# Interface mutations in a minibinder against bis(5'-nucleosyl)-tetraphosphatase

The target was bis(5'-nucleosyl)-tetraphosphatase [asymmetrical] from Ecdysozoa.

Target sequence: MVVKAAGLVIYRKLAGKIEFLLLQASYPPHHWTPPKGHVDPGEDEWQAAIRETKEEANITKEQLTIHEDCHETLFYEAKGKPKSVKYWLAKLNNPDDVQLSHEHQNWKWCELEDAIKIADYAEMGSLLRKFSAFLAGF

Starting binder sequence: NLSPEDRAAEAEMGDMYDRAMSILRRTRRFARAGAPRELIEEAIRLFLEEMENVMEMEYEFAQRRARAAQQ

Predicted complex (target, then binder):
């Protein structure tokens, strides 16, 4: 059985530039990801993505325009168990207030290439390029 | 700086920590919502199991860093 997580790749448009939100974990190895977390019993991936975004960044669904037709699932294995994280692309409509939980120590709004470098994970890089391409056609 | 093996181990540790924190948040939500005790107890067990694995990996990672710094 696949262990499921979900999240939102959140972007803003500032001075004509697209920037993606990454959060830095306060625990080692202090890696950077979009808001994400496990799907709870009785919950689906969509619900989890929205809940985790509120919990980790204090960004509510009402602040977002979620592109329902722009999503990607990353598959991987850890400790011999298959895992997945499904991401949707979402625009933050008024971008000025990220408030972190104790689980994150920093956040950054990154243009595409910087986001890819900072995430430092090949499959996330491919996902970010795909979402950026969606925005260029949108 | 890190070898491919060390980068893989670091990524696995990060994933395990992410999962542990997600389960901790679930436990808090269940408790606040008055969920059946069995759901809360299972969430706590999963959190502790994951944290034990994380602590083991963190210890091993710290030992590798300490050894590298001595050379």
């Amino acid at each position: 059985m696949v262990v499921k997580a979900a999240g939102l790749v959140i972007y803003r448009k500032l001075a004509g530039k697209i920037e993606f939100l990454l959060l830095q974990a306060s625990y080692p190895p202090h890696h950077w990801t979009p808001p994400k977390g496990h799907v709870d019993p009785g919950e689906d991936e969509w619900q989890a993505a929205i809940r985790e975004t509120k919990e980790e960044a204090n960004i509510t669904k009402e602040q977002l325009t979620i592109h329902e037709d722009c999503h990607e699932t990353l598959f991987y294995e850890a400790k011999g168990k298959p895992k997945s994280v499904k991401y949707w692309l979402a625009k933050l409509n008024n971008p000025d207030d990220v408030q972190l939980s104790h689980e994150h120590q920093n956040w950054k709004w990154c243009e595409l290439e910087d986001a890819i470098k900072i995430a430092d994970y090949a499959e996330m890089g491919s996902l970010l390029r795909k979402f950026s391409a969606f925005l260029a056609g949108f | 700086n890190l070898s491919p093996e060390d980068r893989a181990a670091e990524a696995e540790m990060g994933d395990m920590y992410d999962r542990a924190m997600s389960i901790l948040r679930r436990t808090r939500r269940f408790a606040r919502a008055g969920a059946p005790r069995e759901l809360i107890e299972e969430a706590i067990r999963l959190f502790l199991e994951e944290m034990e694995n994380v602590m083991e990996m963190e210890y091993e990672f710290a030992q590798r860093r300490a050894r590298a710094a001595q050379q």

All structures and effects on binding described here were computed, and none was measured experimentally.

## Helix 1 along target residues H38 to P41

The first mutant carried R26K in binder helix 1 and was predicted to bind far more weakly than the starting design, which remained the incumbent. R26 had lain against D40 and P41 in a target loop, forming a salt bridge with D40 and a hydrogen bond to the backbone of target V39. The lysine mutant could not be placed reliably on the target, so its contacts were unknown. Lysine keeps the positive charge, which suggested that the site also depended on the reach and hydrogen-bonding geometry of arginine's guanidinium group.

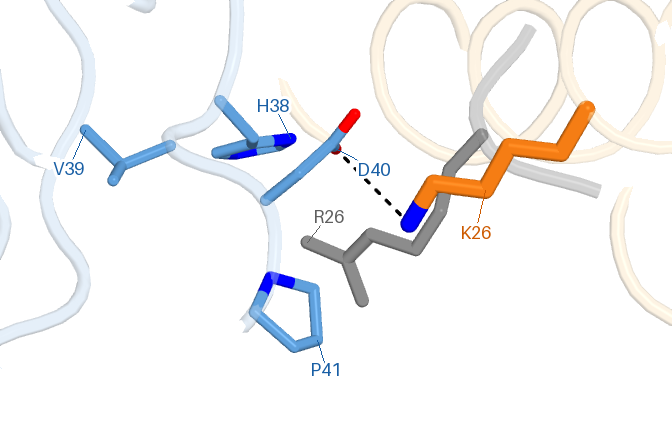
Binder mutation R26K beside target H38, V39, D40 and P41, with the old side chain in gray, the new one in orange and target residues in blue. Here and below, any dashes link polar atoms that lie close in one sampled model; only those that persist from model to model count as bonds in the text.

With I23Y, also in helix 1, the modelled interaction became much stronger, and this mutant became the incumbent. Isoleucine had only grazed target H38, whereas tyrosine packed against it, probably because a broad aromatic side chain meets the histidine ring more readily. Binder S22 also gained a hydrogen bond to target H38, binder R25 one to the backbone of target K36, and binder R29 a salt bridge with target E52. These gains apparently outweighed the loss of binder D15's salt bridge with target K83 and binder M16's contact with target K79.

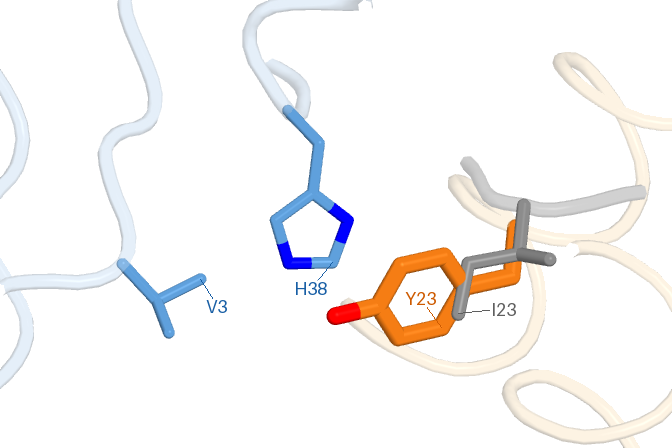
Binder mutation I23Y with target V3 and H38.

R19I, one helical turn earlier, ranked far worse than the incumbent and was discarded. Isoleucine touched target H38 and K83 as arginine had, without holding a positive charge near K83. Elsewhere, however, the hydrogen bonds from binder D15 to target Y76 and from binder S22 to the H38 side chain disappeared, as did the packing of binder M13 on target P28. Binder E12 and M16 gained contacts with target K79. The branched, nonpolar side chain may have shifted the helix in these polar surroundings.

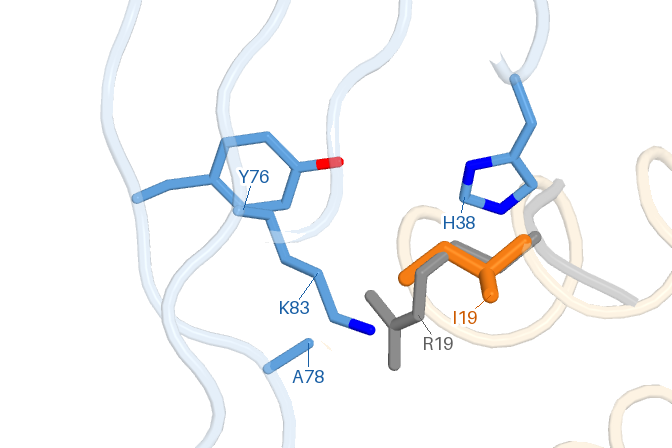
Binder mutation R19I with target H38, Y76, A78 and K83.

## Around the target's P28 and K79 loops

The helix 1 mutation M13L left predicted binding essentially unchanged and was not retained. In the incumbent, methionine rested on target P28, while leucine reached both P28 and P29. Either hydrophobic side chain appeared adequate beside these prolines, and the wider contact brought no evident benefit.

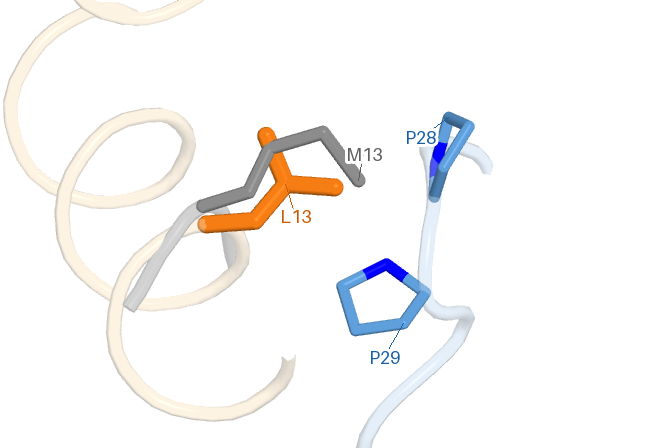
Binder mutation M13L with target P28 and P29.

The next mutant combined Y17W in helix 1 with N53K in helix 2 and was expected to reduce affinity sharply, so neither mutation was kept. Tryptophan preserved the tyrosine's packing against target Y27 and P28 and added a hydrogen bond to the P28 backbone. At binder position 53, asparagine's contact with target K79 gave way to a lysine close to target K81. Repulsion from this lysine-rich stretch was a plausible cause, but the pairing did not separate it from any cost of the larger ring at position 17.

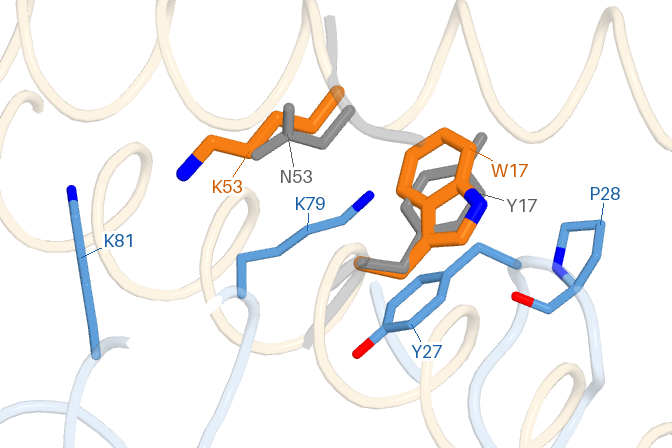
Binder mutations Y17W and N53K with target Y27, P28, K79 and K81.

G14N in helix 1 made the modelled interaction far weaker, and the incumbent stood. Glycine had sat in light contact with target Y27, P28, P29 and H31, and no dependable arrangement of the complex emerged with asparagine. The helix probably passed too close to this loop to accommodate the added side chain. A residue with little contact of its own may thus matter because it leaves room.

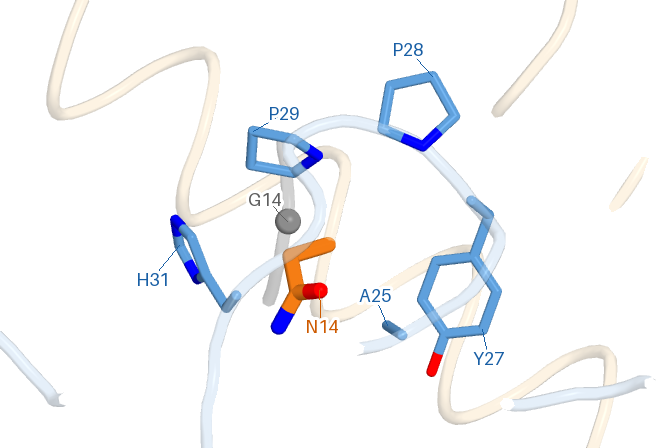
Binder mutation G14N with target A25, Y27, P28, P29 and H31.

## The middle of helix 1, facing target K36 and H38

The R19S mutant was predicted to bind more tightly and became the incumbent, carrying I23Y with it. Arginine had leaned on target H38 and on the like-charged K83, whereas serine formed a hydrogen bond to H38. Binder D15 recovered its salt bridge with K83, and binder E12 gained packing on target A78 and a hydrogen bond to the backbone of target K79. The hydrogen bonds that binder S22 and R25 had acquired with I23Y were lost. Because isoleucine had also removed the charge yet fared badly, relief of repulsion was not a sufficient explanation, and serine's small size and hydroxyl group probably mattered.

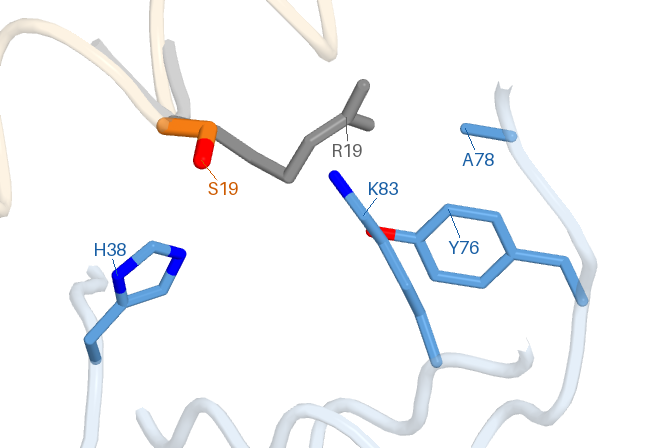
Binder mutation R19S with target H38, Y76, A78 and K83.

At the adjacent position, D18T ranked far worse and was dropped. Aspartate had formed a salt bridge with target K36 and hydrogen bonds to target Y27 and H31, while also packing on H31. Threonine kept only a marginal contact with K36, and the salt bridge between binder R29 and target E52 was lost as well. A neutral, branched side chain apparently could not replace a carboxylate that linked the target's loop to its strand.

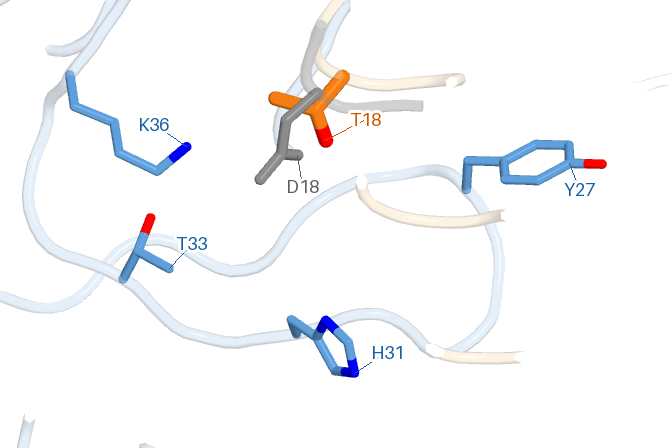
Binder mutation D18T with target Y27, H31, T33 and K36.

## Helix 2 and the ends of helix 1

E50Q in helix 2 had no appreciable effect on predicted affinity, and the incumbent was kept. The glutamate's salt bridge with target K81 disappeared, and glutamine found no lasting partner, while binder S19 gained a hydrogen bond to target K83. Either the salt bridge contributed little or the new bond offset its loss.

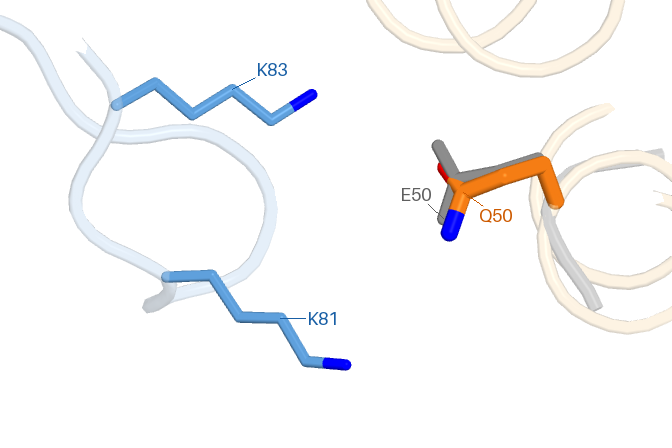
Binder mutation E50Q with target K81 and K83.

Near the start of helix 1, R7Q ranked level with the incumbent and was not carried forward. Arginine had paired with D120 in a target loop, and glutamine made no persistent contact. Salt bridges at the edge of an interface often add little because water competes for both charges, which may have applied here.

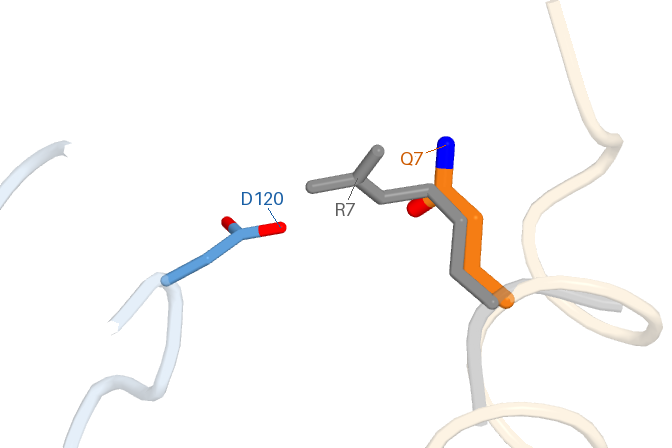
Binder mutation R7Q with target D120.

E10L and M16V, introduced together in helix 1, were expected to enhance affinity, and both joined I23Y and R19S in the incumbent. Leucine packed on target P29, as glutamate had, but offered a nonpolar surface that plausibly suited the proline ring better. Methionine had rested against target K79, whereas the shorter valine only brushed A78 and K79. The backbone of binder G14 gained a hydrogen bond to target H31, and binder R25 lost its packing on target E56. Neither mutation was tested alone, so the gain could be assigned only to the pair.

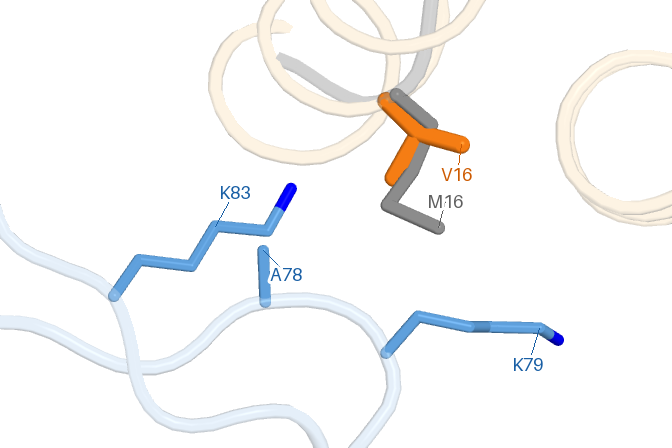
Binder mutation M16V with target A78, K79 and K83.

Toward the other end of helix 1, R28N left the modelled interaction about as strong as before and was not adopted. A salt bridge with target E103 was lost, and asparagine did not engage the target consistently. Binder R25 also paired with E103, which may have made R28 dispensable.

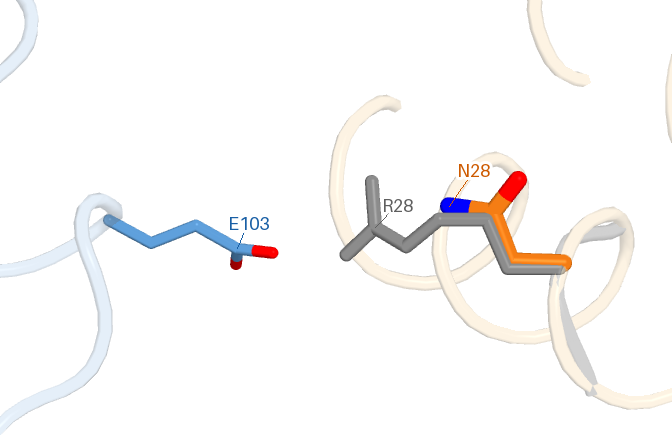
Binder mutation R28N with target E103.

## Binder position 23 against target H38

The Y23W mutant was predicted to bind about as tightly as the incumbent and did not replace it. Tryptophan lay against target H38 as tyrosine had, although binder S22 lost its hydrogen bond to the H38 backbone. The site seemed to accept a larger ring without any net gain from it.

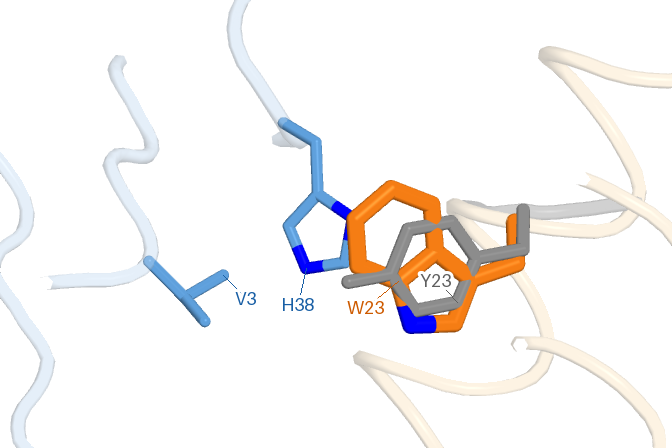
Binder mutation Y23W with target V3 and H38.

Y23F also ranked about the same, and tyrosine stayed. Phenylalanine maintained the contact with target H38, with added packing of binder R25 on target E56 and of binder F30 on target D40. The tyrosine hydroxyl therefore appeared unnecessary. Together with the large predicted gain over isoleucine, these results pointed to an aromatic ring as the useful feature at position 23.

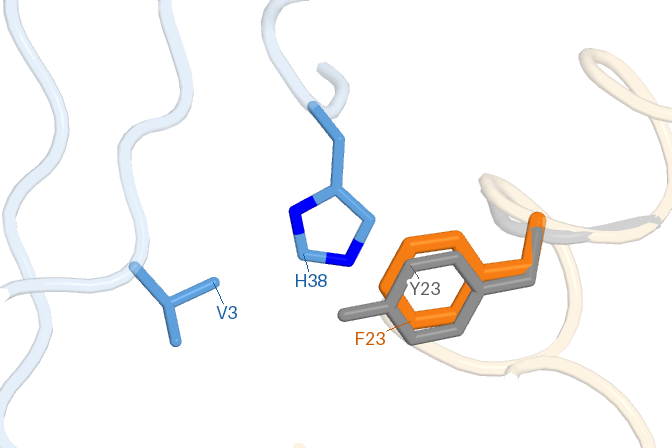
Binder mutation Y23F with target V3 and H38.

## The target loops bearing K79, E103 and Y27

N53A in helix 2 made little difference to predicted binding and was set aside. Alanine gave up the asparagine's contact with target K79, and the salt bridge between binder E56 and K79 also vanished. Since asparagine could be removed without evident cost, the earlier Y17W and N53K result more likely reflected the introduced lysine, the tryptophan, or both.

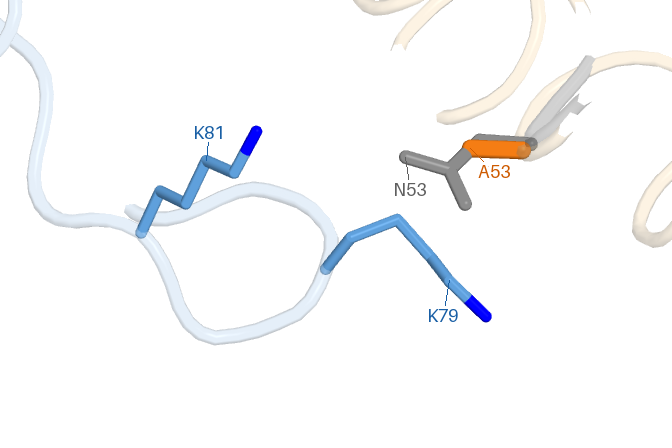
Binder mutation N53A with target K79 and K81.

With R28K in helix 1, expected affinity was again similar, and the incumbent remained. Lysine preserved the charge but did not sustain arginine's salt bridge with target E103 or any other stable contact. This agreed with R28N and contrasted with R26K, showing that the same conservative substitution could have very different predicted effects two residues apart.

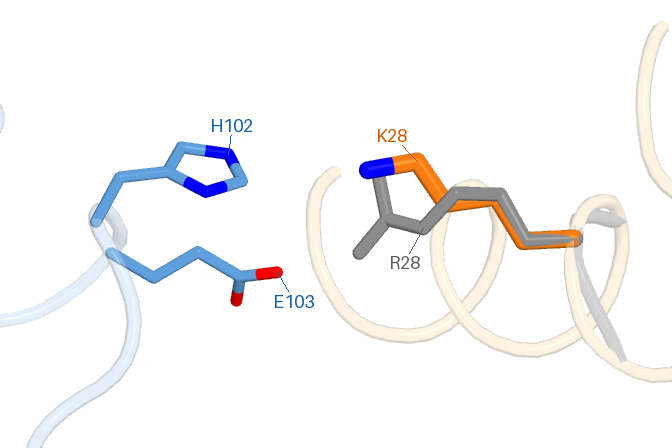
Binder mutation R28K with target H102 and E103.

Y17R in helix 1 ranked alongside the incumbent and was not taken up. Arginine packed on target Y27 and P28 in place of tyrosine, while the hydrogen bond between the binder G14 backbone and target H31 was lost. Its long aliphatic stem and flat guanidinium group probably supplied a comparable surface, so an aromatic ring did not appear essential here.

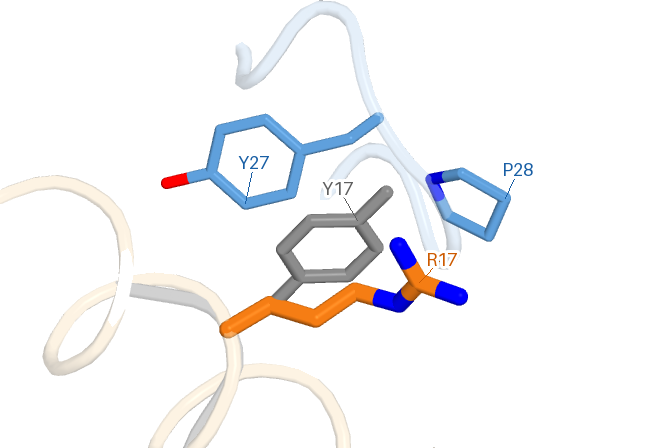
Binder mutation Y17R with target Y27 and P28.

## The interface as a whole

The best design carried E10L, M16V, R19S and I23Y. It ranked far better than the starting design, and its interface was predicted with confidence.

Final binder sequence: NLSPEDRAALAEMGDVYDSAMSYLRRTRRFARAGAPRELIEEAIRLFLEEMENVMEMEYEFAQRRARAAQQ

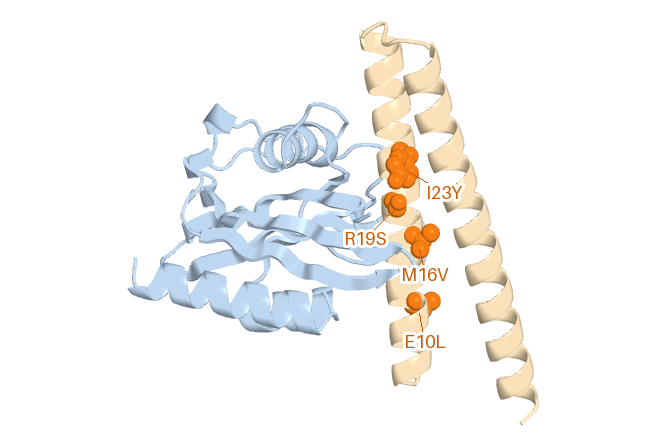
The final complex, with the target in pale blue, the binder in pale orange and the side chains that differ from the start as orange spheres.

The predictions favored a binder whose first helix ran from the target's Y27 to H31 loop, across K36 and H38, to D40 and P41. The clearest preferences on the binder were for glycine at 14, close against that loop; aspartate at 18, linking target Y27, H31 and K36; an aromatic ring at 23, on target H38; and arginine at 26, engaging target D40 and the V39 backbone. A small polar serine was favored at 19, and leucine at 10 with valine at 16 was favored as a pair. Binder R25 and R29 faced the acidic patch around target E52 and E55, and binder D15 engaged target Y76 and K83, but these positions were not mutated and their importance remained untested.

Binder positions 7, 13, 28 and 50 tolerated the substitutions tried, as did 17 with arginine and 53 with alanine, so several modelled salt bridges appeared individually optional. The predictions disfavored added bulk at 14, loss of the carboxylate at 18, a branched hydrophobic residue at 19 or 23, and lysine at 26. They also disfavored tryptophan at 17 combined with lysine at 53, possibly because the latter brought a positive charge close to target K81.